Mutational analysis of an antibody Fv designed against a FeoA-like protein

The target was the ferrous iron transporter FeoA-like domain-containing protein from Alphaproteobacteria.

Target sequence: MTLDQLPLGTLARIDSVDWPALVPEEAQRLRALGLDEGAHIRLAYRGVFLARDPLAVEIGRMTVALRRVHARAMHVTPVGDDIADQSLTDVRV

Starting Fv, numbered sequentially along each chain: VH: EVQLVESGGGLVQPGGSLRLSCAASGFTFSSYPMNWVRQAPGKGLEWVSWISQDGSVTYYADSVKGRFTISRDNAKNSLSLQMNSLRDEDTAVYYCARELYDEDGIALDVWGQGTTVTVSS VL: DIQMTQSPSSVSASVGDRVTITCRASQGVIDFLAWYQQKPGKAPKFLIYAADVLASGVPSRFSGSGSGTDFTLTISSLQPEDFATYYCLQLFIIPWTFGGGTKVEIK

Predicted structure:
């Protein structure tokens, strides 16, 4: 699935990024932050009313804003076995 | 009309505490992240704190971490900032600000008129 | 943390002048940049976000440009109500950081 499809509060691993689909300077900036293959990320926030853009993701100790076009380029696999045990209203910060 | 109104500012001694409130009206308060921003006399703007729509996620500037607590009561359309262990450098006008998230980007789109906090040395 | 450097710190201008204000980020912020206008004793007023998108009700004489690290606010023909201090704000990485401000004064 792509990152924009990830459930809120879900820990995931980035499997691949379609770097050619992104503006080259933006791709370079996101890659420099560690948003690349093998990174562990968590979807911290998503807009709820009009548009799904932008997204906020946690990577390490950083919280980074992404546009939908950035998130759609990131292919992720959910990780962590304890997410199913959390309440639907108890999103990890 | 979309409005934010801060209250609770005043004069306090160093080491003291103060609780700021922000009353929201004219929009669905629970649908927006909220921010506190401050401005020391004659100085620029400084971001202080952020809270998610349901209050479950909070962030703080390093200068206030461990001393300030942001909170919201969505049933009362109210944002709060609990300020403890106040210092001279906390003297400022404090603004609450609504955060816009849309397909184009992020902004602090609606601001209150501010409430003044003075920490006397 | 991302530092935002505005220049000039002040500018003296006349009604009708073209005014350009710059904002430089210490690290790239893509286009997660907003501009605000503030008059003495008033709250900041939202002008521009996403580097170049005007907020509703903002006059078309205001425009924004840039991406990455270098951003510009332009007032194409300065009006009397435009004398104020202007701030940029990056909203890419927490903590959010403002520029130091640019004061636009009457000549």
């Amino acid at each position: 699935m792509t990152l924009d499809q990830l459930p809120l509060g879900t820990l995931a691993r980035i499997d691949s990024v379609d770097w050619p689909a992104l503006v080259p300077e933006e791709a370079q900036r996101l890659r420099a932050l560690g948003l690349d293959e093998g990174a562990h990320i968590r979807l911290a926030y998503r807009g709820v009313f009009l548009a799904r853009d932008p997204l906020a993701v946690e990577i390490g100790r950083m919280t980074v804003a992404l546009r939908r076009v950035h998130a759609r380029a990131m292919h992720v696999t959910p990780v962590g076995d304890d997410i199913a045990d959390q309440s639907l209203t108890d999103v990890r910060v | 009309e979309v409005q934010l109104v801060e209250s609770g500012g005043g004069l306090v001694q160093p080491g003291g505490s103060l609780r700021l409130s922000c009353a929201a009206s004219g929009f669905t308060f629970s649908s927006y992240p909220m921010n506190w921003v401050r401005q020391a006399p004659g100085k620029g703007l400084e971001w202080v704190s952020w809270i998610s729509q349901d209050g479950s996620v909070t962030y703080y500037a390093d200068s206030v971490k461990g001393r300030f607590t942001i909170s919201r009561d969505n049933a009362k359309n109210s944002l709060s900032l609990q300020m403890n262990s106040l210092r001279d450098e906390d003297t400022a006008v404090y603004y609450c600000a609504r955060e816009l998230y849309d397909e184009d980007g992020i902004a602090l789109d609606v601001w209150g008129q501010g409430t003044t906090v003075t920490v006397s040395s | 943390d991302i530092q935002m450097t505005q220049s000039p710190s002040s500018v003296s201008a006349s009604v009708g002048d073209r005014v350009t204000i710059t904002c430089r980020a210490s690290q790239g912020v893509i286009d997660f940049l907003a501009w605000y206008q503030q008059k003495p004793g008033k709250a900041p007023k939202f002008l521009i976000y996403a580097a170049d998108v005007l907020a509703s009700g903002v006059p078309s004489r205001f425009s924004g440009s840039g991406s990455g690290t270098d951003f510009t606010l332009t007032i194409s023909s300065l009006q009397p109500e435009d004398f104020a201090t202007y701030y940029c704000l990056q909203l890419f990485i927490i903590p959010w950081t403002f520029g130091g401000g640019t004061k636009v004064e009457i000549k």

All structures and binding outcomes described here were predicted by computation rather than measured.

1. Heavy-chain Gln53Asp + light-chain Leu91His strengthened the modelled interaction and became the working design. In CDR-H2, Gln53 had only grazed target Tyr45, Arg46 and Val48, whereas the shorter aspartate packed against Tyr45. Position 91, in CDR-L3, stayed in marginal contact with target Ala65. Neither mutation could be credited separately.

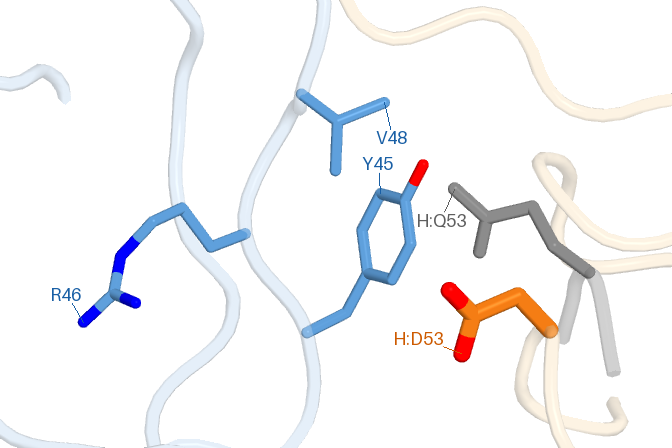
Heavy-chain Gln53Asp, with the old side chain in gray, the new one in orange and target Tyr45, Arg46 and Val48 in blue. Dashes in these pictures mark polar contacts in a single prediction; the text counts only contacts that most of the models share.

2. Heavy-chain Tyr101Phe + light-chain Asp31Tyr made the modelled interaction much weaker. In the working design, Tyr101 of CDR-H3 lay against target Tyr45, Gly47 and Pro54, and Asp31 of CDR-L1 formed a salt bridge with target Arg67. The variant could not be placed reliably, so loss of that charge pair was only a possible cause.

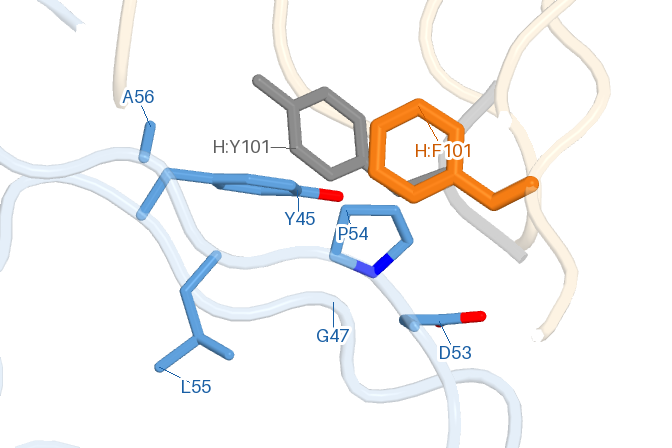
Heavy-chain Tyr101Phe near target Tyr45, Gly47 and Pro54.

3. With light-chain Phe92Leu, the modelled interaction weakened greatly. The CDR-L3 phenylalanine had packed against target helix residues Arg29, Leu30 and Leu33 and strand residues Val64 and Ala65. Leucine kept the backbone hydrogen bond with Ala65 but packed only against Val64, suggesting that it was too small to span helix and strand.

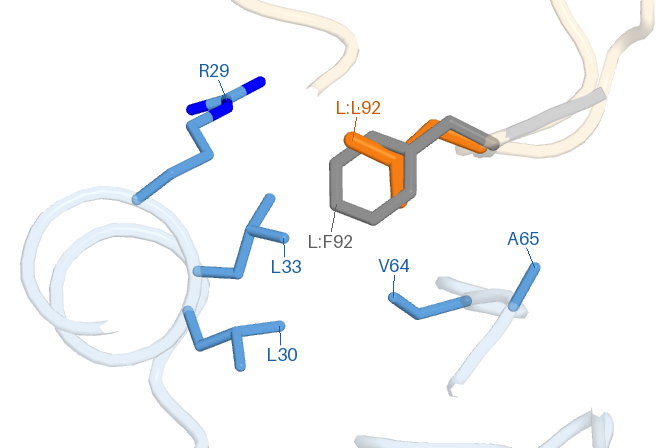
Light-chain Phe92Leu with target Arg29, Leu30, Leu33, Val64 and Ala65.

4. Heavy-chain Pro33Ser gave a much weaker modelled interaction. The CDR-H1 proline had rested against target Tyr45, but the small, polar serine made no lasting contact. Heavy-chain Asp53 also lost Tyr45, and light-chain Ile30 lost target Leu30. New hydrogen bonds from heavy-chain Tyr101 to the target backbone at Pro54 and Leu55 apparently did not compensate.

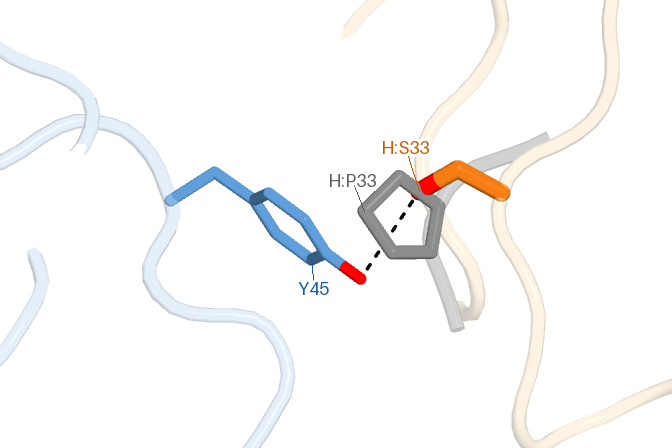
Heavy-chain Pro33Ser beside target Tyr45.

5. Light-chain Phe32Tyr sharply weakened the modelled interaction. This CDR-L1 ring had packed against target Ala65, Leu66 and Arg67. Tyrosine gained a hydrogen bond to the Arg67 backbone but lost Leu66, and the Fv shifted. Although some packing formed elsewhere, heavy-chain Tyr101 left target Tyr45, and hydrogen bonds from heavy-chain Tyr59 to target Thr63 and from light-chain Gln27 to target Arg29 disappeared. Accommodating the hydroxyl seemed to disturb the wider interface.

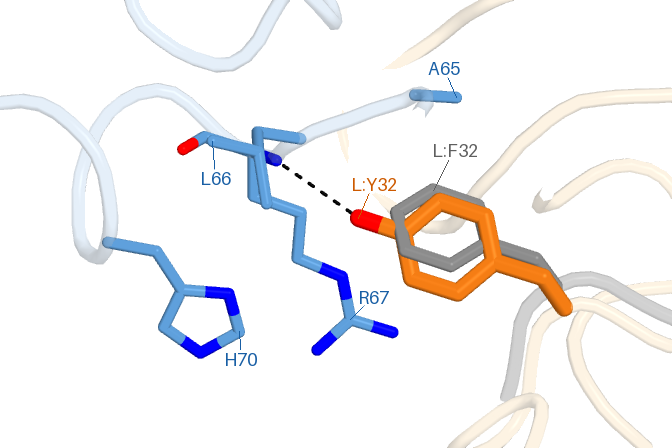
Light-chain Phe32Tyr with target Ala65, Leu66, Arg67 and His70.

6. Heavy-chain Tyr101Phe alone produced a stronger modelled interaction and was carried forward. The ring retained target Tyr45, Gly47 and Pro54 and added Leu55, perhaps settling more closely against this nonpolar patch without its hydroxyl. The result implicated light-chain Asp31Tyr in the loss seen in trial 2.

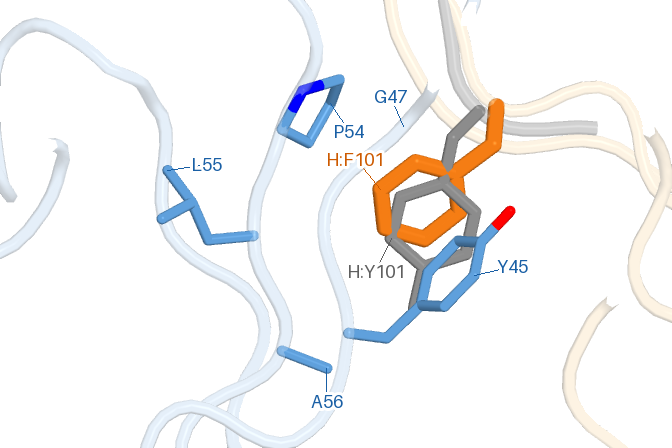
Heavy-chain Tyr101Phe with target Tyr45, Gly47, Pro54 and Leu55.

7. Light-chain Ile30Leu left the modelled interaction essentially unchanged, and isoleucine was retained. Both CDR-L1 side chains packed against target Glu26, while leucine exchanged target Leu30 and His70 for Arg29. The site appeared to tolerate a differently branched hydrophobic residue of the same size.

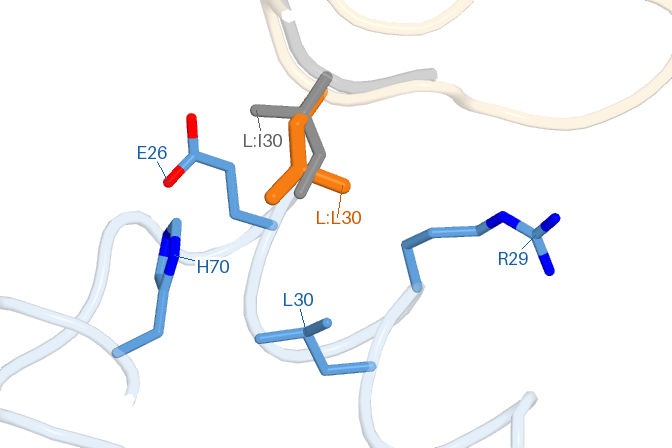
Light-chain Ile30Leu with target Glu26, Arg29, Leu30 and His70.

8. After heavy-chain Asp104Phe + light-chain Asp31Ser, the modelled interaction was far weaker. Both aspartates had engaged target Arg67, Asp104 of CDR-H3 through a backbone hydrogen bond and Asp31 through its salt bridge. Their neutral replacements scarcely reached it, consistent with this arginine favoring acidic neighbors.

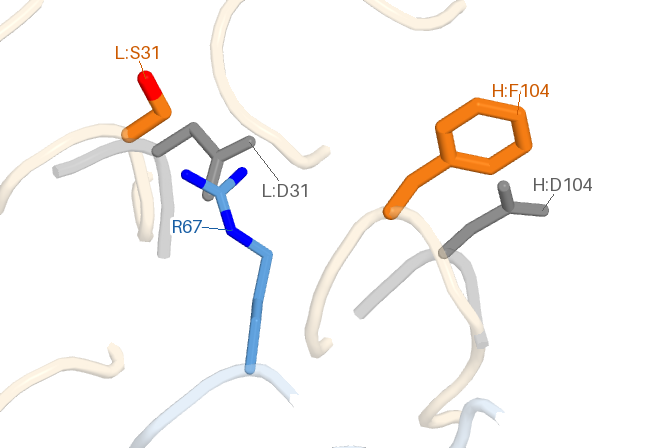
Heavy-chain Asp104Phe + light-chain Asp31Ser around target Arg67.

9. Light-chain Asp31Thr + Phe92Asn weakened the modelled interaction severely. No dependable pose emerged, leaving the new contacts unknown. Threonine lacked the charge that had paired with target Arg67, and asparagine lacked the aromatic surface that had covered target Leu30, Leu33 and Val64, so either could have contributed.

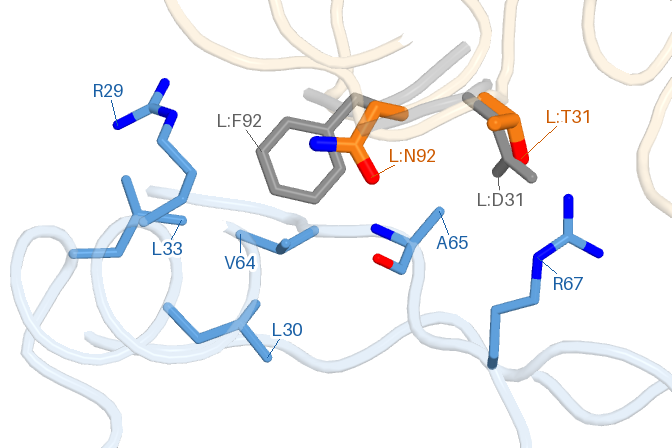
Light-chain Asp31Thr + Phe92Asn superimposed on the working design's pose, with target Leu30, Leu33, Val64 and Arg67.

10. Heavy-chain Tyr32Glu + Glu103Arg made the modelled interaction weaker. In CDR-H1, glutamate lost the packing that Tyr32 had made against target Phe49. In CDR-H3, Glu103 had packed against target Leu50 and Arg52, formed a salt bridge with Arg52 and made backbone hydrogen bonds to target Asp53 and Arg67. Arginine kept only the bond to Arg67. Lost aromatic packing and repulsion from Arg52 were both plausible causes.

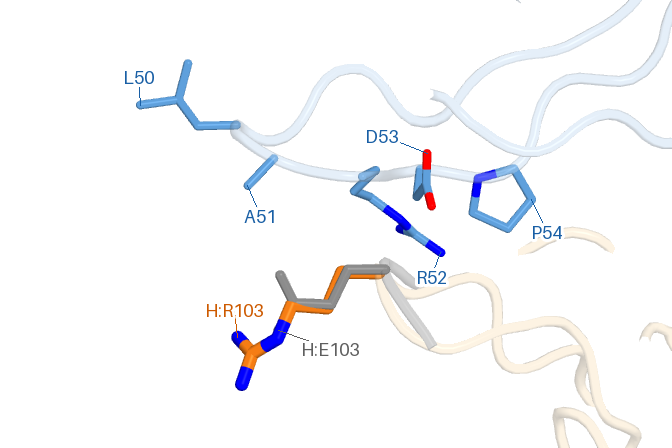
Heavy-chain Glu103Arg beside target Leu50, Arg52 and Asp53.

11. Heavy-chain Asp53Gly weakened the modelled interaction. With no side chain at this position, packing against target Tyr45 dwindled to a glancing contact, which probably accounted for the decline.

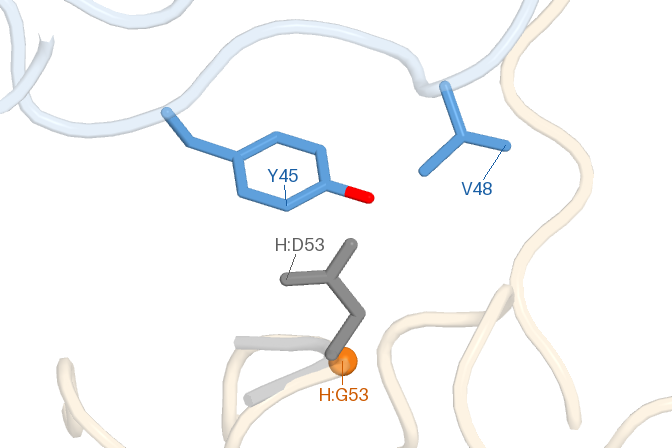
Heavy-chain Asp53Gly with target Tyr45 and Val48.

12. With heavy-chain Asp53Ile, the modelled interaction became weaker. Isoleucine kept the packing against target Tyr45 and added Val48, so the contacts did not explain the outcome. A short polar side chain may have suited this site better than a branched hydrophobic one.

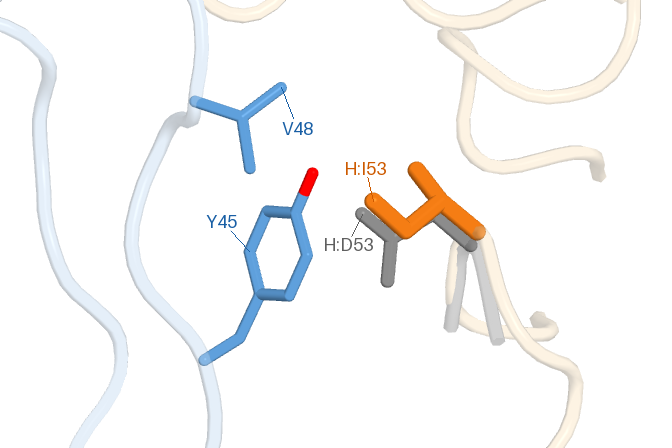
Heavy-chain Asp53Ile with target Tyr45 and Val48.

13. Heavy-chain Phe101Tyr + light-chain His91Leu, both reversions to starting residues, yielded a weaker modelled interaction. Tyr101 held target Tyr45 and Pro54 but lost Gly47 and Leu55, while position 91 still only brushed target Ala65. Undoing trial 6 could have sufficed, so the contribution of His91 remained unresolved.

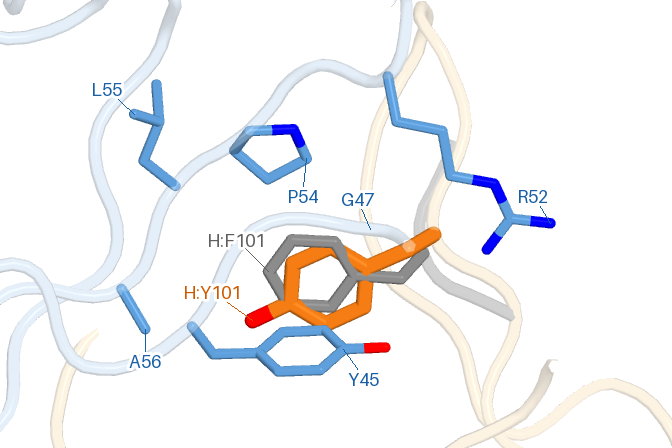
Heavy-chain Phe101Tyr with target Tyr45, Gly47, Pro54 and Leu55.

14. Heavy-chain Pro33Leu + light-chain Gly28Glu left the modelled interaction much weaker. Leucine still packed against target Tyr45, and the CDR-L1 glutamate kept the backbone hydrogen bond to target Arg29 while adding packing there. These contacts offered no explanation, although replacing proline or glycine could have altered the preferred shape of either loop.

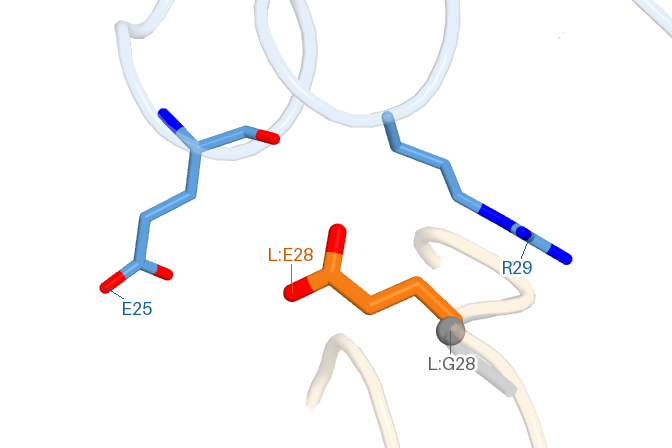
Light-chain Gly28Glu near target Glu25 and Arg29.

15. Heavy-chain Asp53Glu + light-chain Ile93Leu greatly weakened the modelled interaction. Glutamate kept its packing against target Tyr45 and added a hydrogen bond, while the CDR-L3 side chain moved from target Leu33 and Val64 to Met62. Heavy-chain Tyr59 lost its hydrogen bond to target Thr63, and heavy-chain Phe101 lost target Leu55. These conservative mutations seemed to disturb the fit, but their effects could not be separated.

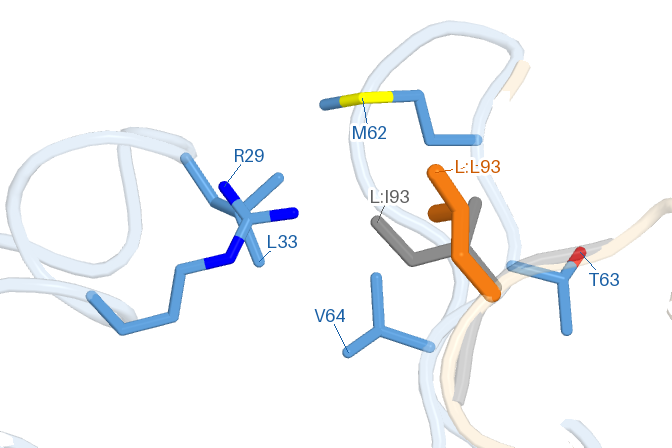
Light-chain Ile93Leu with target Leu33, Met62, Thr63 and Val64.

16. Light-chain Phe92Pro resulted in a far weaker modelled interaction. The complex could not be modelled with confidence. Proline, having neither an aromatic ring nor a backbone NH, probably compromised both the packing against the target helix and the backbone pairing with target Ala65.

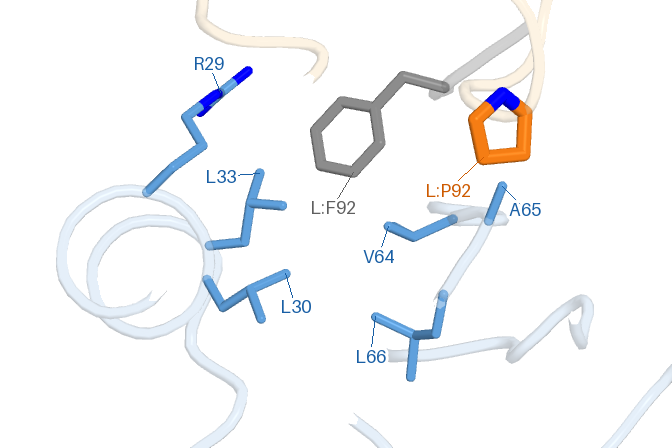
Light-chain Phe92Pro superimposed on the working design's pose, with target Arg29, Leu30, Leu33, Val64 and Ala65.

17. For heavy-chain Asp104Ile + light-chain Asp31Ser, the modelled interaction was much weaker. As in trial 8, the backbone hydrogen bond and salt bridge to target Arg67 gave way to marginal contacts. The shared Asp31Ser was a likely contributor, but both trials also removed Asp104.

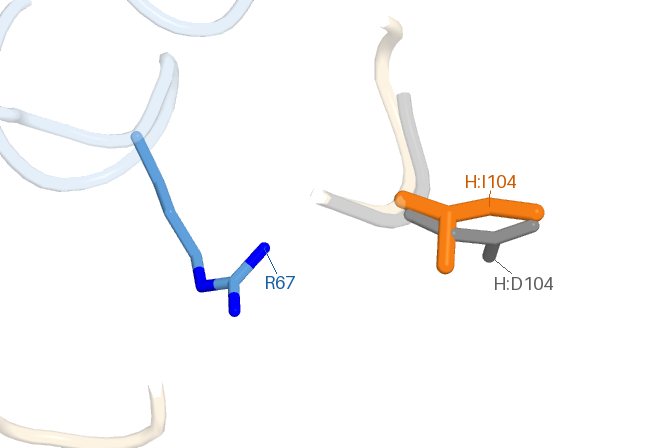
Heavy-chain Asp104Ile beside target Arg67.

18. Heavy-chain Glu99Ala + Phe101Tyr strengthened the modelled interaction, and both mutations were kept. Neither residue at CDR-H3 position 99 contacted the target consistently, and Tyr101 retained target Tyr45 and Pro54 while losing Gly47 and Leu55. Because Phe101Tyr alone would have restored the design surpassed in trial 6, the gain pointed to Glu99Ala. The contacts did not show why, though removing a poorly accommodated charge may have helped the loop.

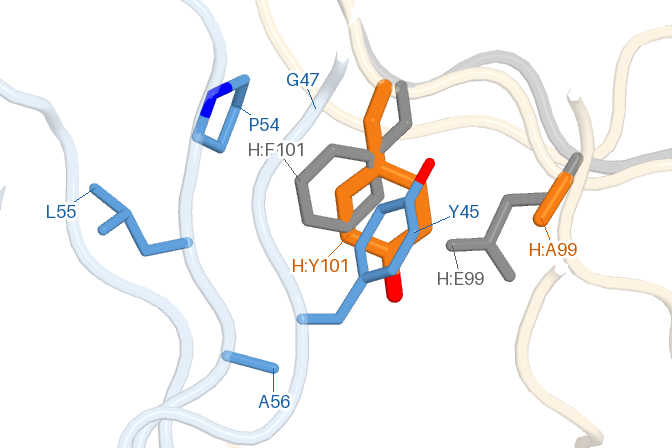
Heavy-chain Glu99Ala + Phe101Tyr with target Tyr45, Gly47, Pro54 and Leu55.

The best design came from trial 18 and differed from the start by heavy-chain Gln53Asp + Glu99Ala and light-chain Leu91His. Its modelled interaction was much stronger than that of the starting Fv, and its interface was confidently predicted.

Final sequence: VH: EVQLVESGGGLVQPGGSLRLSCAASGFTFSSYPMNWVRQAPGKGLEWVSWISDDGSVTYYADSVKGRFTISRDNAKNSLSLQMNSLRDEDTAVYYCARALYDEDGIALDVWGQGTTVTVSS VL: DIQMTQSPSSVSASVGDRVTITCRASQGVIDFLAWYQQKPGKAPKFLIYAADVLASGVPSRFSGSGSGTDFTLTISSLQPEDFATYYCLQHFIIPWTFGGGTKVEIK

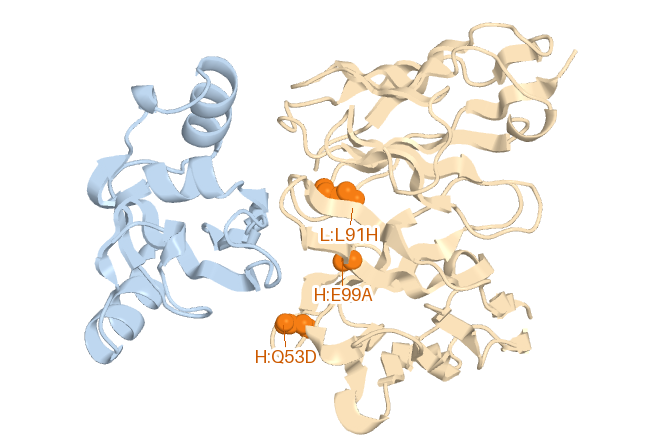
The final complex, with the target in pale blue, the Fv in pale orange and side chains that differ from the start as orange spheres.

In the light chain, the predictions favored phenylalanine at 92, bridging the target helix and Val64, with backbone pairing from positions 92 and 94 to target Ala65 and Thr63. Position 30 accepted isoleucine or leucine. Around target Arg67, they favored light-chain Phe32 and Asp31 together with heavy-chain Asp104, although the last was never changed alone.

In the heavy chain, the predictions favored surrounding target Tyr45 with proline at 33, a short acidic residue at 53 and an aromatic ring at 101, with alanine preferred to glutamate at the non-contacting position 99. Heavy-chain Tyr59 hydrogen-bonded to target Glu58 and Thr63, while heavy-chain Tyr32 and Glu103 met target Phe49 and Arg52, respectively. The changes to avoid, by these predictions, were shrinking light-chain Phe92, adding a hydroxyl to light-chain Phe32, replacing heavy-chain Pro33 or Asp53, and removing acidic residues facing the target's arginines.